# Substitutions in a minibinder against an Asgard thioredoxin domain-containing protein

The target was a thioredoxin domain-containing protein from the Asgard group.

Target sequence: MTTLSEIRPDAPSSNEAIEIIKPAYRGGFIRQRDEYKLNSEAVEKLKGLINDYTVVILFADWCGDSRRALPVLALLEQELGKTIPALGGMTKPPYGSGKHWAVPPSPPEVDICDVTSSPTIMIFDKDGDEVGRIKTRPKMTPTIEDEIVKIIEDSRGNVRTL

Starting binder sequence: MSENAKKLLDYMRFLYSKVYESEDQVDQAQKYLKSSVKYGTVKQSEIVLNAIIEFLKEKVSPEELQKMKELFEAVIKEKQ

All structures were computed rather than measured, so every effect on binding is a prediction.

## 1. Y20L

In the starting design, binder loop residue Y20 hydrogen-bonded to the backbone of target P104 and rested against P105. The Y20L candidate ranked better and became the template, the best design so far and the basis for further substitution. L20 only grazed the two prolines, while binder Q25 gained a contact with target P105. The tyrosine's hydrogen bond was evidently dispensable, and a smaller residue may have let helix 2 settle against the target.

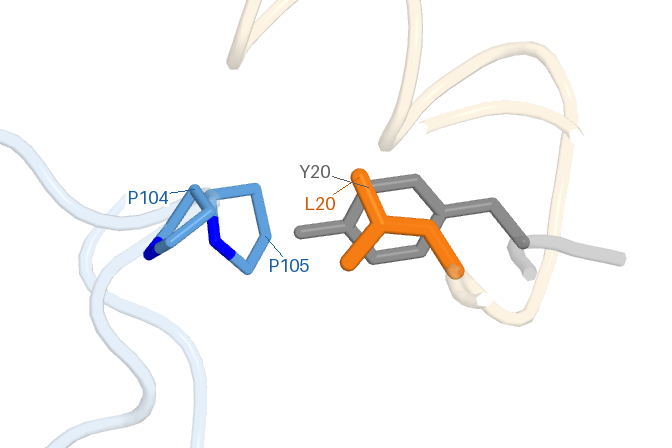
Y20L is shown beside target P104 and P105, with the old side chain in gray, the new one in orange and target residues in blue. Dashes in these pictures mark polar contacts in a single prediction; some don't hold up in repeat predictions, and the text doesn't count them.

## 2. Q25R

Q25R replaced the helix 2 glutamine that lay against target P105. The candidate came out far behind in the prediction, and Q25 was retained. No reliable binding arrangement emerged, though a longer, charged side chain may have fitted poorly beside the proline.

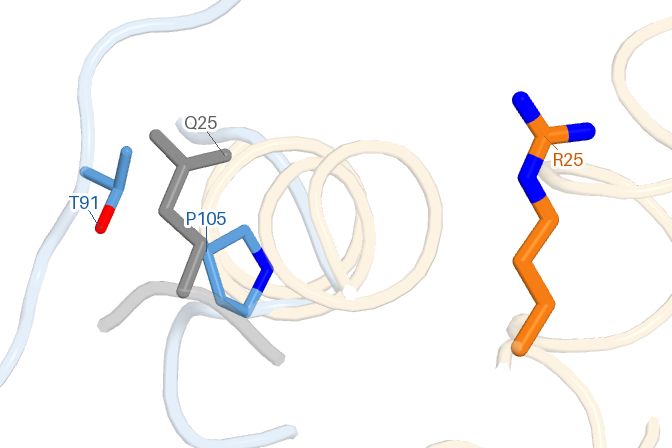
Q25R is overlaid on the template's pose, with target T91 and P105.

## 3. S35D and F55L

This candidate combined S35D in helix 2 with F55L in helix 3. The serine had hydrogen-bonded to target R8 and D10, and the phenylalanine had touched target P104. The pair ranked far worse and was dropped. The binder could not be placed with confidence. Repulsion from target D10 or loss of aromatic packing could have contributed, but the effects were not separated.

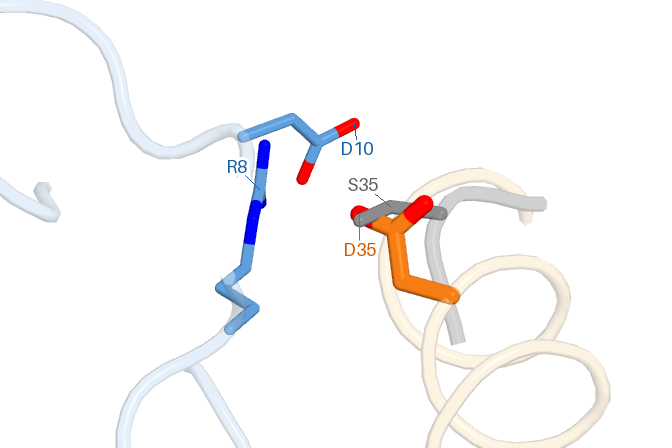
S35D is shown with target R8 and D10.

## 4. Q44D

Q44D altered a helix 3 glutamine that hydrogen-bonded to the backbone of target S5. It fell far behind the template in the prediction, without a dependable pose. Aspartate is shorter and cannot donate that bond, and its charge may have been unwelcome near target E6 and E109.

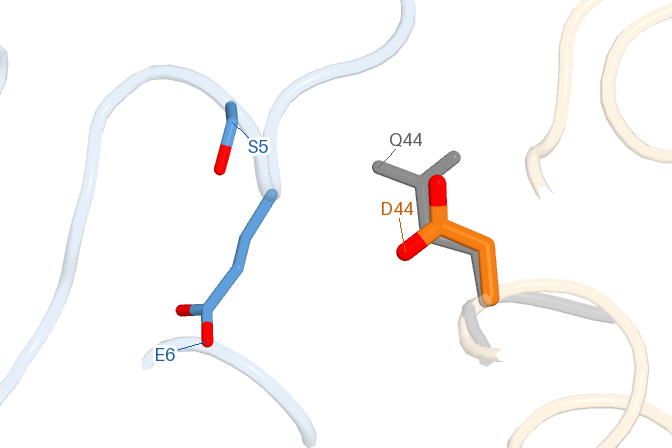
Q44D is overlaid on the template's pose, with target S5 and E6.

## 5. Y39L

Binder Y39, in helix 2, lay against target P9 and D10. The Y39L candidate ranked worse and was set aside. Leucine touched both residues, and binder A29 gained a contact with target P104, so the contacts alone did not explain the decline.

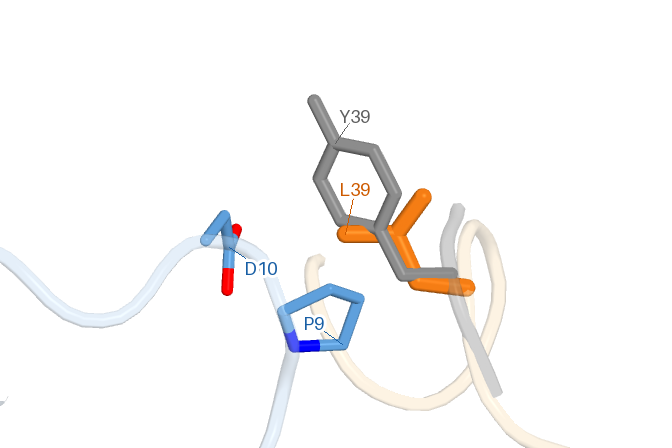
Y39L is shown with target P9 and D10.

## 6. S35T

S35T added a methyl group to the binder serine that bridged target R8 and D10. The prediction put this candidate far behind, and serine stayed. The modelled complex was uncertain. Because threonine keeps a hydroxyl, its branched shape may have crowded the site or suited the helix less well.

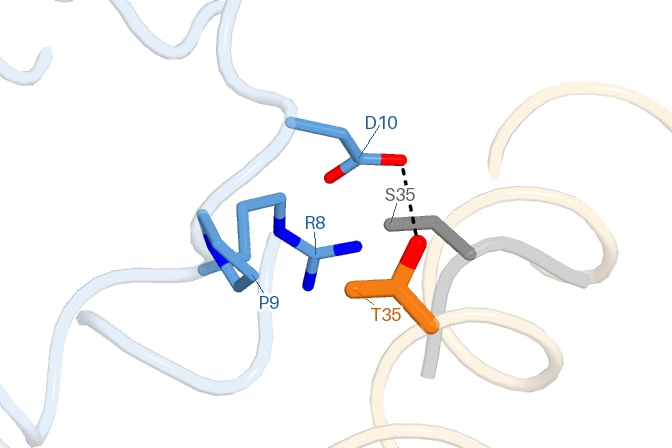
S35T is shown with target R8, P9 and D10.

## 7. L20V

L20V shortened the binder loop residue that lightly brushed target P104 and P105. It ranked far worse, leaving the template unchanged, and gave no trustworthy pose. Leucine's marginal contacts hardly explained so large an effect. Valine's branching next to the backbone may instead have disturbed the loop.

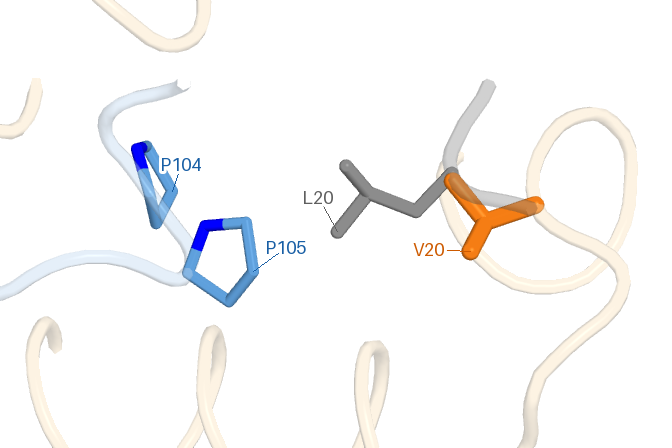
L20V is shown with target P104 and P105.

## 8. Y16F and F55W

Y16F in helix 1 and F55W in helix 3 changed two aromatic residues that both met target P104. Together they came out far behind in the prediction, and neither was kept. The binding geometry was unresolved. The missing hydroxyl, the larger ring or both may have spoiled the fit around the proline.

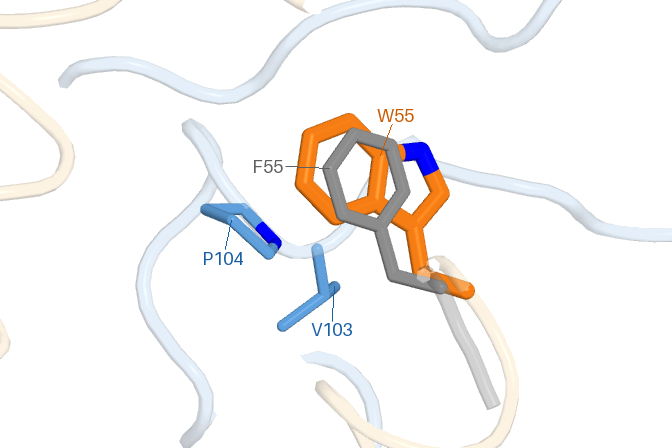
F55W is shown with target V103 and P104.

## 9. S35E

S35E placed glutamate where the binder's serine had bonded to target R8 and D10. This candidate ranked far worse and was discarded, with no credible placement on the target. Repulsion from D10 was plausible, but the result with neutral threonine suggested that size and shape also mattered.

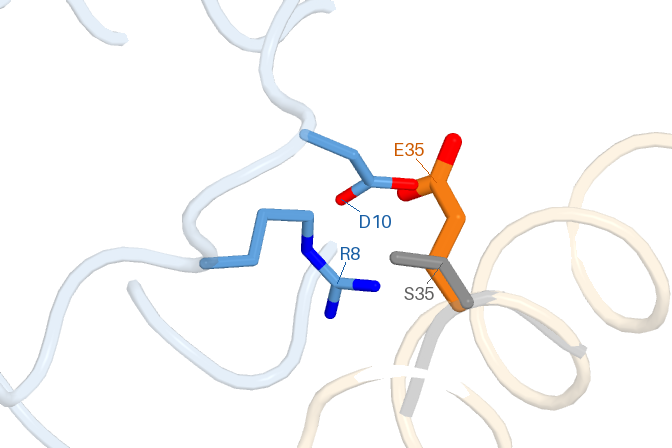
S35E is overlaid on the template's pose, with target R8 and D10.

## 10. S36R

Binder S36, in helix 2, hydrogen-bonded to target R8. With S36R, the design dropped far behind in the prediction, and the template stood. The model was too uncertain to assign contacts, but a bulky positive side chain probably conflicted with the target's arginine.

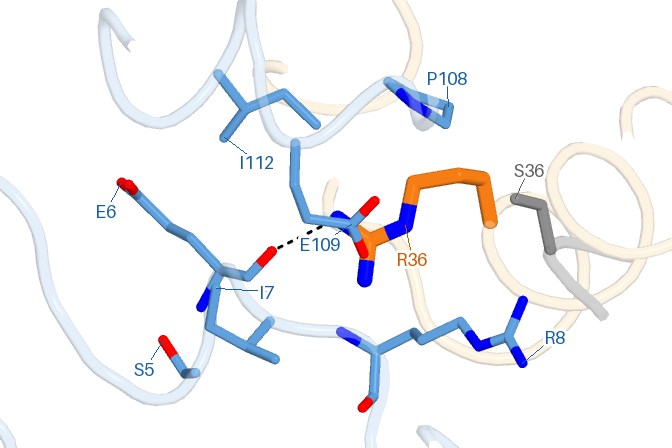
S36R is shown with target S5 to R8, P108, E109 and I112.

## 11. Y39N

Y39N exchanged the binder ring lying on target P9 and D10 for a small amide. It ranked worse, so tyrosine remained. N39 touched P9 and hydrogen-bonded to D10, while binder A29 and F55 gained contacts with target P104 and V103, respectively. As with leucine, the added contacts did not compensate, perhaps because a broad ring covered this target loop better.

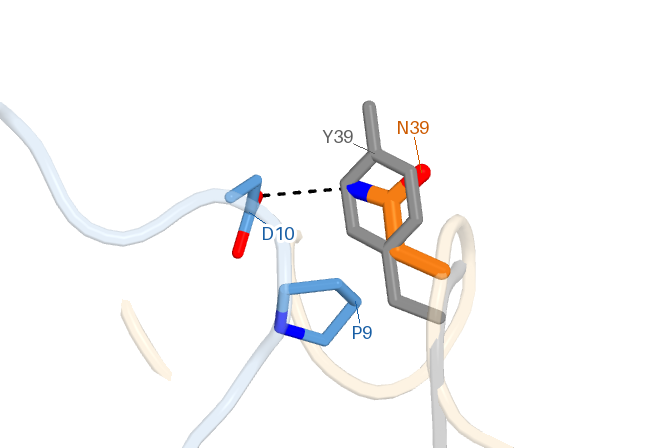
Y39N is shown with target P9 and D10.

## 12. Q28R

Q28R replaced a helix 2 glutamine that contacted target G89 and P105 and hydrogen-bonded to both backbones. The candidate came out ahead in the prediction and became the template. R28 stayed against G89, gave up the backbone bonds and formed a hydrogen bond to target T91. Its longer reach may have made that exchange favorable.

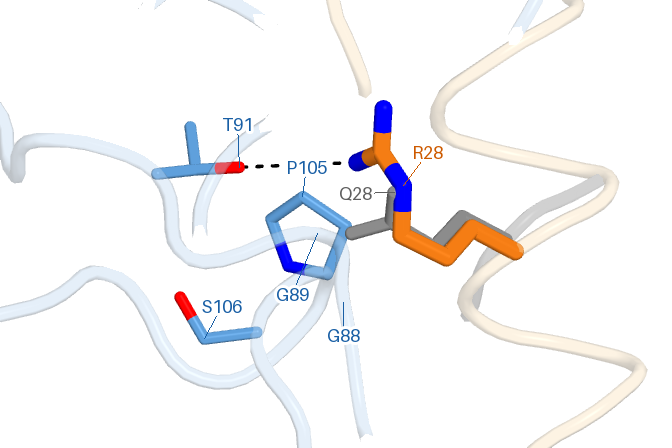
Q28R is shown with target G88, G89, T91, P105 and S106.

## 13. S36D and Q44R

S36D was paired with Q44R. In the template, binder S36 now only skimmed target R8, and binder Q44 still bonded to the backbone of target S5. The pair ranked better, and both were carried forward.

D36 formed a salt bridge with target R8. R44 formed another with target E109, hydrogen-bonded to the E6 backbone and touched I112, although it also approached the like-charged R8. Charge complementarity would fit both this gain and the setbacks with S36R and Q44D, but neither new substitution was tested alone.

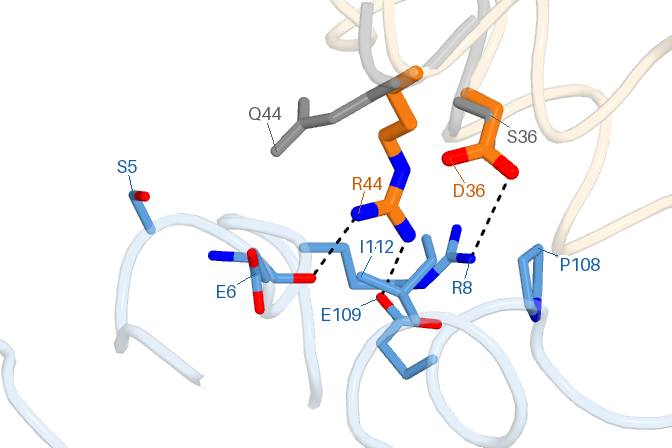
S36D and Q44R are shown with target S5, E6, R8, P108, E109 and I112.

## 14. R28N and A51M

R28N changed the residue that met target G89 and T91, while A51M enlarged a helix 3 residue that scarcely reached target V103. The prediction placed this candidate ahead, making it the template.

N28 hydrogen-bonded to the backbone of target P105. M51 lay across target P108, D111 and I112, and binder R44 lost its contact with I112. Methionine may have filled space that alanine left open, though its contribution could not be separated from that of the restored backbone bond.

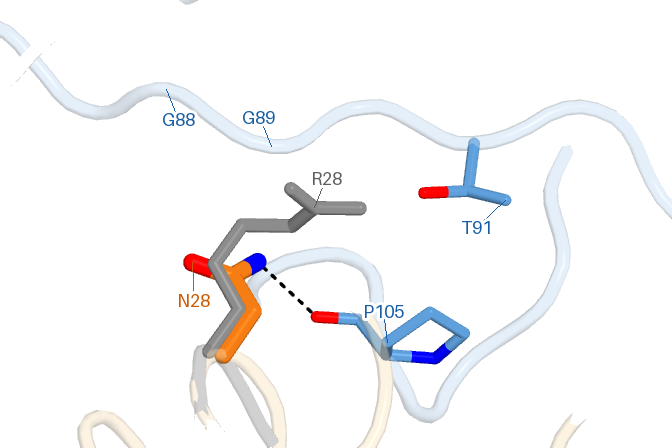
R28N is shown with target G88, G89, T91 and P105.

## 15. Y32V and Y39W

Y32V and Y39W replaced two helix 2 tyrosines. Y32 had contacted target R8, L87, S106 and P107, hydrogen-bonded to the G88 backbone, and bonded through its own backbone to R8. Y39 had covered target P9 and D10. The candidate ranked far worse and was not adopted.

V32 touched only target P107 and P108, whereas W39 kept the earlier packing and added a hydrogen bond to target D10. Loss of the Y32 network was the likelier cause, although the substitutions were not isolated.

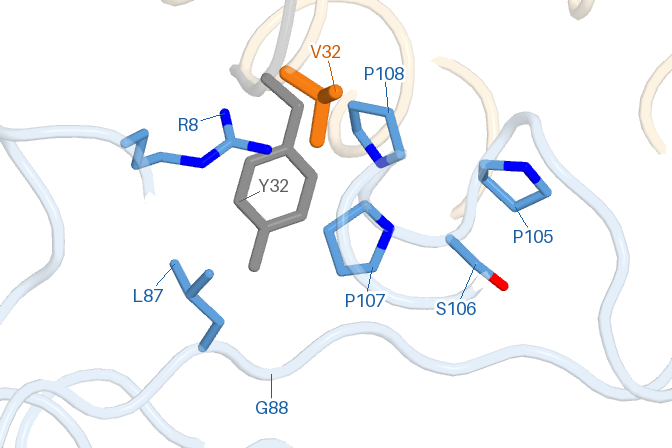
Y32V is shown with target R8, L87, G88 and P105 to P108.

## Final design and predicted preferences

Candidate 14 was the best overall, differing from the start by Y20L, Q28N, S36D, Q44R and A51M. It ranked far better than the starting design, and its interface was predicted with confidence.

Final binder sequence: MSENAKKLLDYMRFLYSKVLESEDQVDNAQKYLKSDVKYGTVKRSEIVLNMIIEFLKEKVSPEELQKMKELFEAVIKEKQ

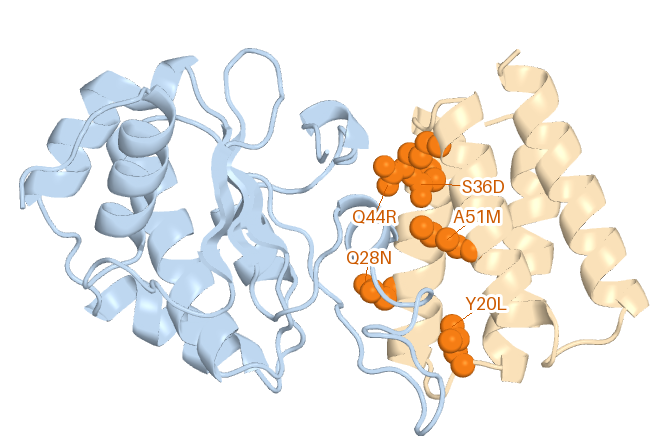
The final complex is shown with the target in pale blue, the binder in pale orange and side chains that differ from the start as orange spheres.

The predictions favored a binder whose helix 2 spanned several target loops. Binder Y32 lay centrally, linking target R8, L87 and G88 with S106 and P107. Along target R8 to D10, the preferred binder residues were a small serine at 35, an acidic residue at 36 and an aromatic tyrosine at 39. Binder R44 and D24 added salt bridges to target E109 and K22, respectively.

The target's proline-rich stretch and the following helix were met mainly by packing. Binder Y16 and F55 set aromatic rings against target P104, while binder Q25, A29 and the short amide of N28 engaged target P105. Hydrophobic binder residues I47, V48 and M51 covered target P108 and I112, and leucine was preferred at binder position 20. Support for D36 with R44, and for N28 with M51, applied to each pair jointly.

The predictions disfavored enlarging binder S35, placing arginine at 25 or 36, aspartate at 44 or valine at 20, and removing the ring at 39. Changes to binder Y16, Y32 and F55 also ranked far worse, although each was tested only alongside another substitution.